# Designing a nanobody against a MoaD/ThiS family protein

The target is a MoaD/ThiS family protein from Ilumatobacteraceae.

Target sequence: MAQVTFAKALQRHVDCPPATIEADTLRGVFDGYFAQFPAARTYVLDEHGAVRRHIAVFVAGELIADRGGLADGVDADDDVHVFQALSGGAT

Starting nanobody, numbered sequentially: QVQLQESGGGLVQPGGSLRLSCAASGSIVEFALRGWYRQAPGKQRELVAAIFAVGLLLYADSVKGRFTISRDNAKNTVYLQMNSLKPEDTAVYYCTAVAKGTRERYWGQGTQVTVSS

Folding the sequences together gives this model.
């Protein structure tokens, strides 16, 4: 099962606690996560279901390749981390 | 076959500080993620802090502002500076790393941190 964790900056605005989701793709992970925590969906995804420009998503420590389709594979025990992309923060 | 070795745990009074170290040895691989988890008796293992290869940092809410994760790539070592320690920080702390590409996860054996007056 994949563990989903949001950066604290996102947690200040919406209920998005850590959770464990069983799925094989990032799309499946987010579908399962937002079923439990629906308020977080619009902070992460746009109206087309794509990851918003100011959101960074990592699977197993690596930035996802498919922001629109969310087809990135997720293995058992992979981490899914969700950040706000902050100017001047990381590199 | 990578080995992770924690050090720096121990007994400390509330309000005190500890610095944990996690040295990686063995076959050298590039890590996508390094971090610290902790497990208190009767509780599930929880994320404490993580540092990504690109430099992004992640902290659990319970430790933000008190703990700082950092790294020294020349020593292949990750640190957790723990300040303003509280009794609820008492746990076994495990370092972890995830290899780029393969997603293989490595765990250390754990180091005990006890915060008690």
């Amino acid at each position: 099962m994949a563990q989903v964790t949001f950066a604290k900056a996102l947690q200040r605005h919406v209920d998005c606690p850590p959770a464990t989701i069983e799925a094989d793709t990032l799309r499946g992970v987010f579908d399962g996560y937002f079923a439990q925590f629906p308020a977080a969906r619009t902070y992460v995804l746009d109206e087309h279901g794509a990851v918003r420009r100011h959101i960074a998503v990592f699977v197993a420590g690596e930035l996802i390749a498919d922001r629109g389709g969310l087809a990135d594979g997720v293995d058992a025990d992979d981490d899914v981390h969700v950040f706000q992309a902050l100017s001047g923060g990381a590199t | 076959q990578v080995q992770l070795q924690e050090s720096g745990g121990g007994l400390v009074q509330p309000g005190g500080s500890l610095r944990l170290s996690c040295a990686a040895s063995g076959s050298i691989v590039e890590f996508a993620l390094r971090g610290w988890y902790r497990q208190a008796p009767g509780k599930q293992r929880e994320l404490v802090a993580a540092i990504f290869a690109v430099g992004l940092l992640l902290y659990a809410d319970s430790v933000k502002g008190r703990f700082t994760i950092s790294r020294d790539n020349a020593k292949n070592t990750v640190y957790l500076q723990m300040n303003s320690l509280k009794p609820e920080d008492t746990a076994v702390y495990y370092c972890t790393a995830v290899a780029k590409g393969t997603r293989e996860r490595y765990w250390g054996q754990g180091t005990q941190v006890t915060v008690s007056s």

All structures and binding effects described here come from computer prediction, not from experiment.

## CDR2 and the target's strands

What happens when the binder takes A32H/F52W? Predicted affinity is lower, so the starting design remains the running best. Binder A32 sits against target G61, and binder F52 against target F58, G61, H81 and F83. The variant has no reliable pose. Both substitutions add bulk near G61, so crowding is a possible cause.

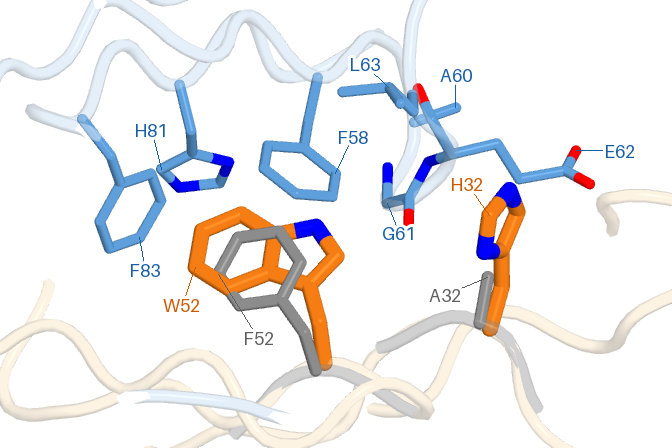
F52W and A32H overlaid on the earlier pose near target F58, G61, H81 and F83, with old side chains gray, new ones orange and target residues blue. Each close-up shows one of several predicted models, with close polar atoms joined by dashes; the text counts only contacts that most of the models share.

How does F52Q/V54I/L56F fare? Predicted binding is stronger, and this becomes the running best. Binder Q52 keeps contact with target F58 and F83 and adds a hydrogen bond to H81. Binder I54 reaches target L63 as well as F58, while binder F56 stays on F58 and F83 and trades A90 for A56 and A85. Binder A32 also gains target E62, and binder L33 gains G61 and D79. A polar partner for the histidine and more nonpolar surface over the phenylalanines both make chemical sense, but no substitution can be credited alone.

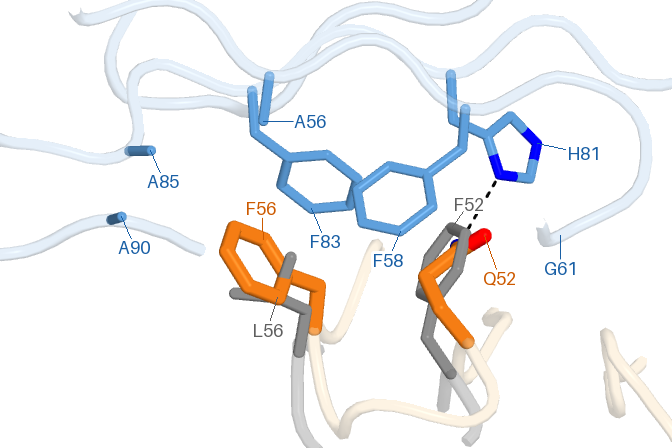
L56F and F52Q beside target A56, F58, H81, F83 and A85.

What does Q52G/L58I do? Predicted affinity is far lower, and the step is discarded. Glycine cannot supply binder Q52's hydrogen bond to target H81. Isoleucine moves the branch point of binder L58, which rests on target T5, A7, H81 and F83. Either might explain why no dependable pose emerges.

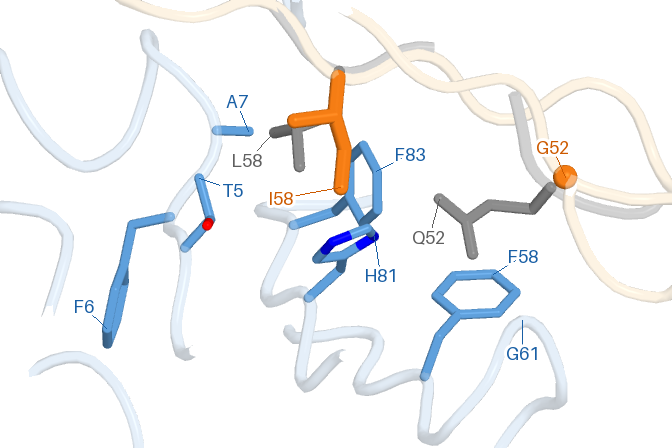
L58I and Q52G overlaid on the earlier pose near target T5, A7, F58, H81 and F83.

## The aromatic patch and its acidic rim

What is the effect of I54M/G101L/R103K? It is predicted to be strongly deleterious, and the complex cannot be placed with confidence. In the running best, binder I54 touches target F58 and L63, and binder G101 grazes E62. Binder R103 lies on target A60, hydrogen-bonds to the G73 backbone and forms a salt bridge with D78. Lysine keeps the charge but lacks arginine's broad hydrogen-bonding group, one possible reason among several.

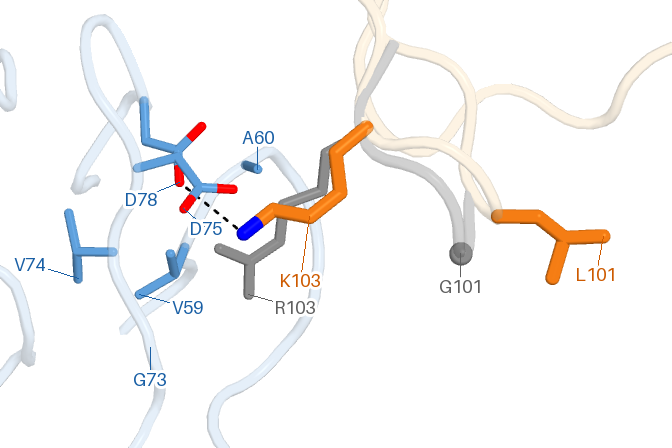
R103K and G101L, with target A60, G73, D75 and D78.

Where does L33F/L58I lead? Predicted binding is much weaker. Binder L33, in CDR1, lies against target G61, D79 and H81, and binder L58 also touches H81. Reshaping both leucines may spoil the fit around that histidine, though the pose is too uncertain to show it.

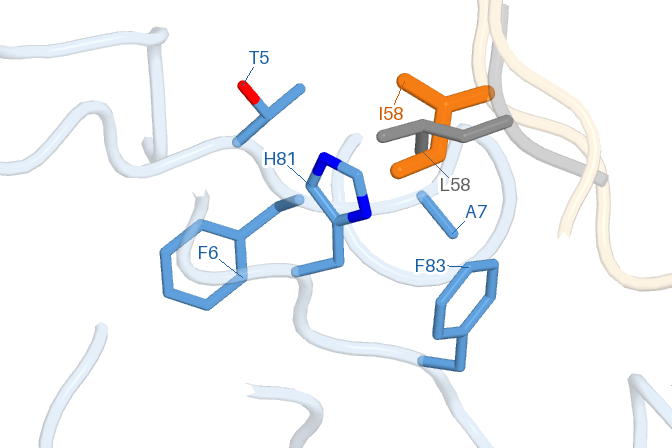
L58I beside target T5, A7, H81 and F83.

What follows from Q52F/I54V/F56I? Predicted affinity falls sharply, and no trustworthy pose is found. The step restores the binder's original residues at 52 and 54, giving up the side chain that bonds to target H81. It also removes the ring that covers target A56, F58, F83 and A85, so the loss could be polar, nonpolar or both.

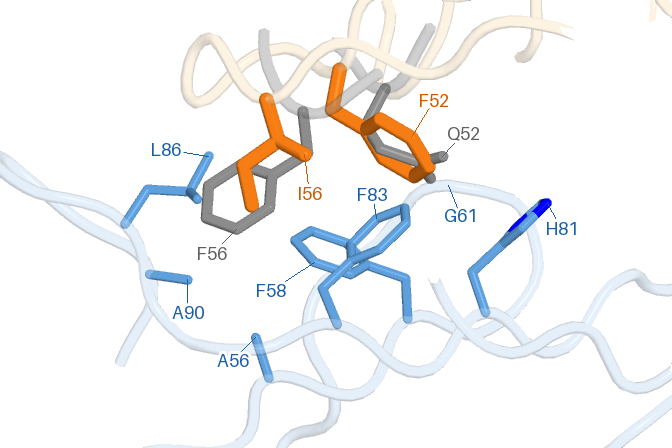
F56I and Q52F near target A56, F58, H81 and F83.

## The interface from margin to centre

How does the design respond to I28N/L57V? Predicted affinity is higher, and both substitutions join the running best. Binder position 28 has no persistent target contact before or after, and position 57 only brushes target F83 in either form. The contacts do not explain the gain.

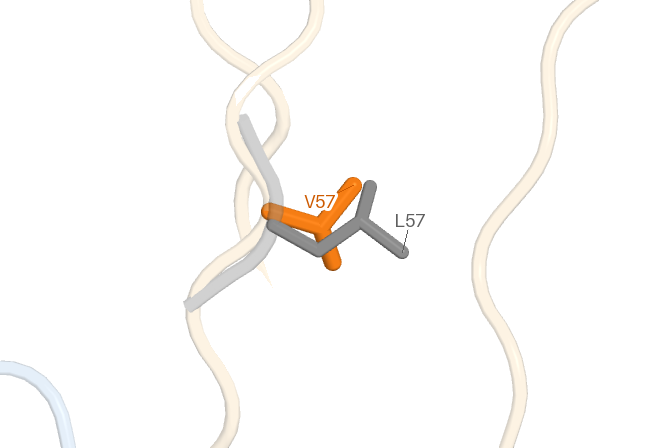
L57V, with no target residue near enough to be drawn.

What about L58A/K100G? The pair is predicted to be highly deleterious and yields no credible pose. Alanine is probably too short to span target T5, A7, H81 and F83 as binder L58 does. Glycine also removes the positive side chain that binder K100 lays against the acidic target E62.

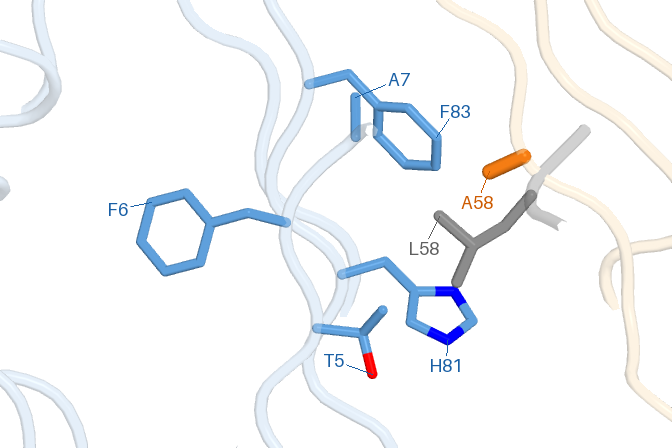
L58A near target T5, A7, H81 and F83.

What comes of V98Y/R103N? Predicted binding is weaker, so the running best stands. Binder V98 only skims target A60, whereas Y98 rests on A60 and D79 and hydrogen-bonds to the backbone of D77 and D79. Binder N103 hydrogen-bonds to target D75 and D78 but loses arginine's salt bridge and its contacts with A60 and G73. Elsewhere, the backbone of binder G101 gains a bond to target E62, while binder A53 loses its backbone bond to G61, L33 leaves D79 and Q52 packs less against H81. The new hydrogen bonds apparently fail to repay these losses.

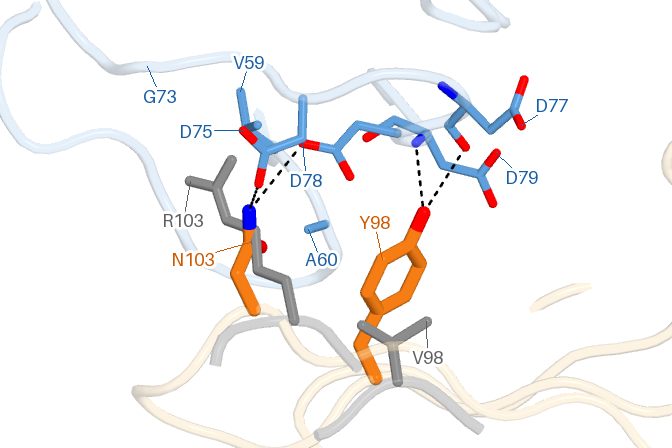
R103N and V98Y among target A60, G73, D75, D77, D78 and D79.

What does L33G/L58S bring? Predicted affinity is much lower, with no reliable binding position. Both binder leucines that flank target H81 give way to small residues, which probably strips away close packing on either side of it.

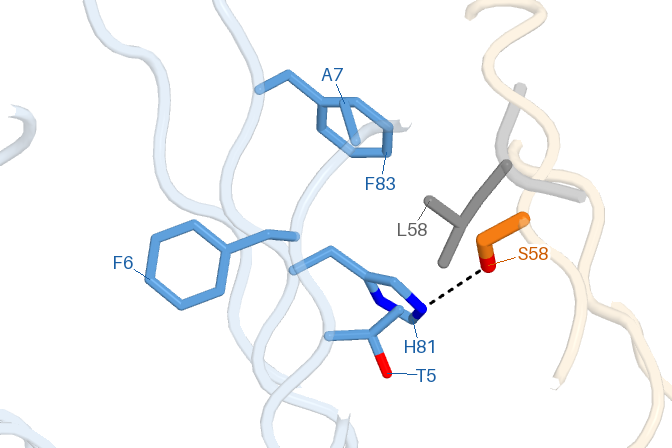
L58S with target T5, A7, H81 and F83.

## CDR2 and the neighbouring CDR3

How does Q52F/F56L/R103K compare with the running best? Its predicted binding is far weaker, and its pose is unresolved. The step undoes binder Q52's bond to target H81, replaces the ring on target F58 and F83, and alters the salt-bridge partner of target D78. The individual costs cannot be separated.

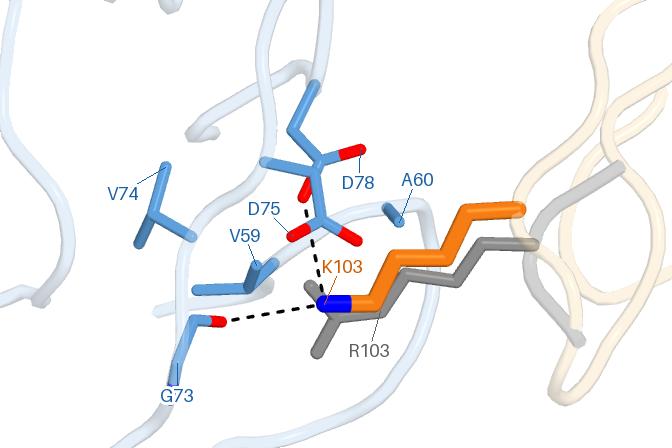
R103K near target A60, G73, D75 and D78.

And Q52F/V57T/K100R? This is predicted to be severely deleterious, again without a dependable pose. Binder V57 scarcely meets target F83, and arginine preserves the charge of binder K100 beside target E62. That makes the lost glutamine bond to target H81 a natural suspect, though an unproven one.

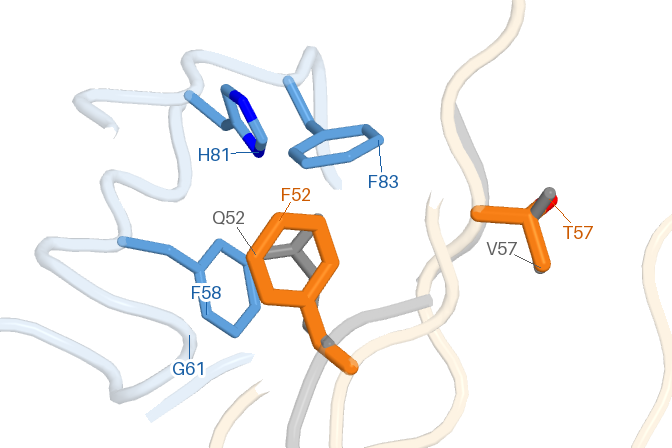
Q52F and V57T overlaid on the earlier pose near target F58, G61, H81 and F83.

What changes with V57A/Y59N? Predicted binding is stronger, and the variant becomes the running best. Binder A57 grazes target F83 just as valine did, and position 59 makes no lasting target contact as either residue. The contacts offer no explanation, although an indirect effect on the shape of CDR2 is conceivable.

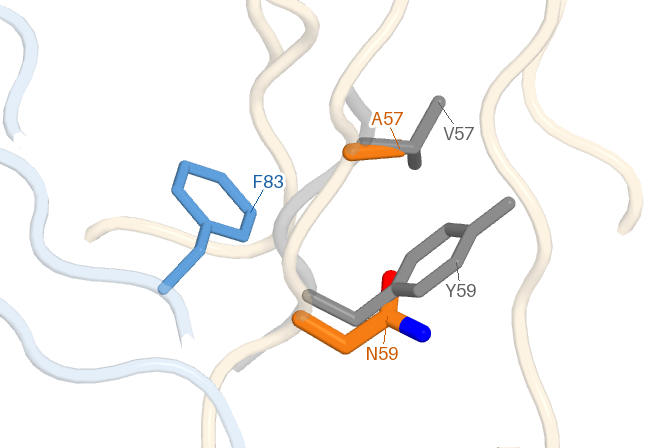
V57A and Y59N, with target F83.

What results from F56V/V98R? Predicted affinity drops steeply, and the model settles on no convincing complex. Valine offers much less surface than binder F56 to target F58, F83 and A85. Arginine at binder position 98 could in principle pair with target D79, but it may be too large for the space beside A60.

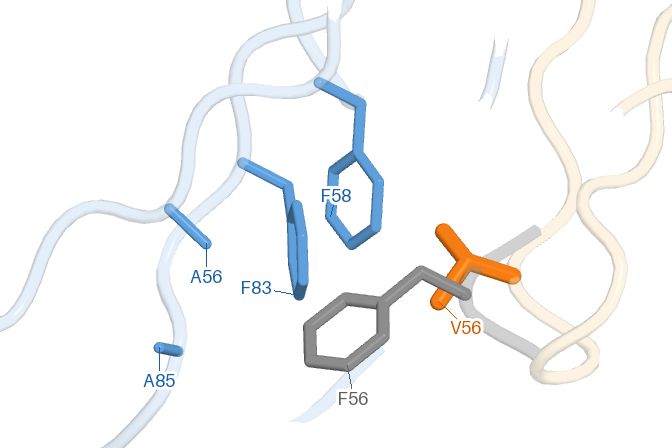
F56V near target A56, F58, F83 and A85.

## Around target D79, H81 and F83

How is Q52W/R105H received? It is predicted to be very deleterious and has no secure pose. Tryptophan puts a bulky ring where binder Q52 bonds to target H81. Histidine, shorter than arginine and mostly neutral, is unlikely to keep binder R105's salt bridge with target D79.

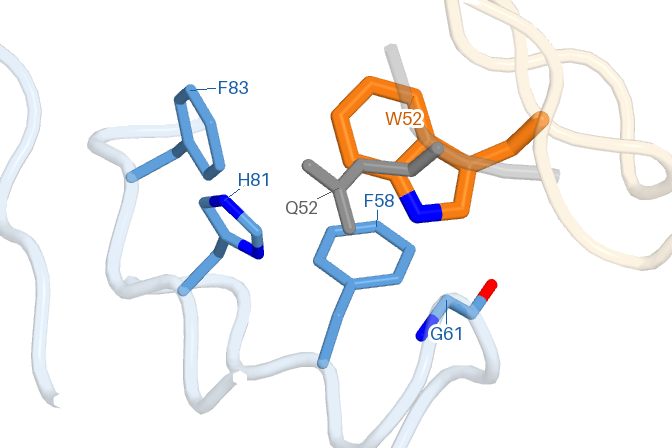
Q52W beside target F58, G61, H81 and F83.

What does L33I/A57Y/R103V do? Predicted binding is much weaker, with the placement left uncertain. Valine cannot reproduce binder R103's salt bridges with target D75 and D78 or its bond to the G73 backbone. The reshaped binder residue 33 near target H81 and the larger residue 57 near F83 may also contribute.

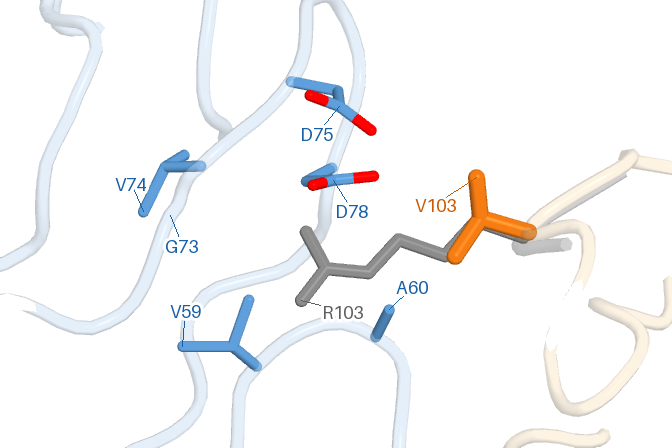
R103V overlaid on the earlier pose near target A60, G73, D75 and D78.

What happens with A32V/F56Y? Predicted affinity is far lower. Yet binder V32 touches target G61 and E62 as alanine did, and binder Y56 keeps F58, F83 and A85 while adding A56, L86 and a hydrogen bond to the L86 backbone. These contacts do not account for the loss, a reminder that more contacts need not mean a better design.

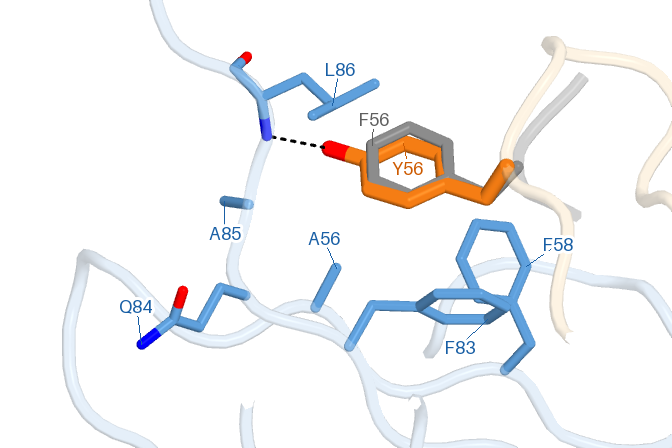
F56Y among target A56, F58, F83, A85 and L86.

How does F56V/L58Y turn out? Predicted binding is far weaker, and no reliable pose appears. Binder position 56 loses its ring over target F58 and F83, while position 58 gains one where leucine fits against T5, H81 and F83. An aromatic residue at 58 seemingly cannot stand in for one at 56.

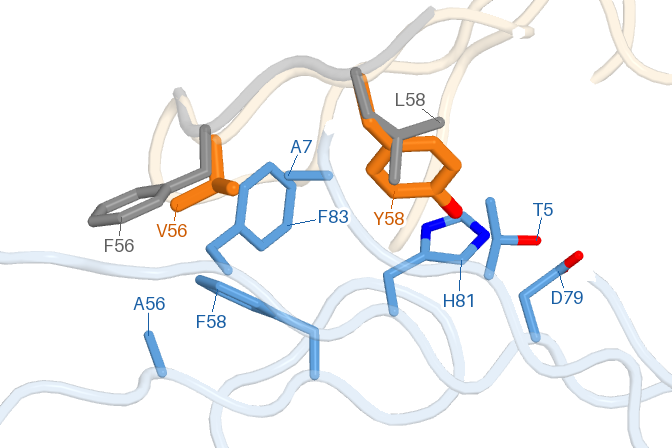
L58Y and F56V overlaid on the earlier pose near target T5, F58, H81 and F83.

## What this target wants from a binder

The best design overall carries I28N/F52Q/V54I/L56F/L57A/Y59N. Its predicted affinity is far higher than that of the start, and its interface is modelled with moderate confidence.

Final nanobody: QVQLQESGGGLVQPGGSLRLSCAASGSNVEFALRGWYRQAPGKQRELVAAIQAIGFALNADSVKGRFTISRDNAKNTVYLQMNSLKPEDTAVYYCTAVAKGTRERYWGQGTQVTVSS

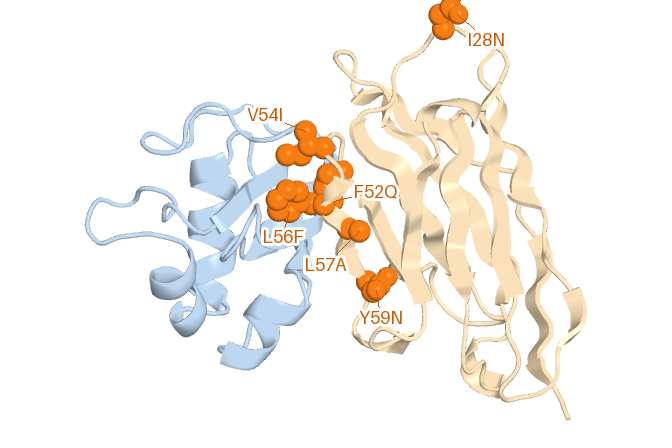
The whole final complex, with the target pale blue, the binder pale orange and side chains that differ from the start as orange spheres.

The predictions favor nonpolar cover for target F58 and F83, supplied by binder I54, F56 and L58. At target H81 they favor a hydrogen-bonding glutamine at binder position 52, flanked by L33 and L58. The acidic rim suits long, positive binder side chains: R103 at target D75 and D78, R105 at D79 and K100 at E62. Binder A32 is best left small against target G61, while marginal positions 28, 57 and 59 accept smaller or more polar residues.

The predictions argue against replacing binder L33, Q52, F56, L58 or R103, even with close relatives, and against adding bulk at 32 or 98. Because every step combines substitutions, these preferences are inferences from recurring patterns rather than isolated effects.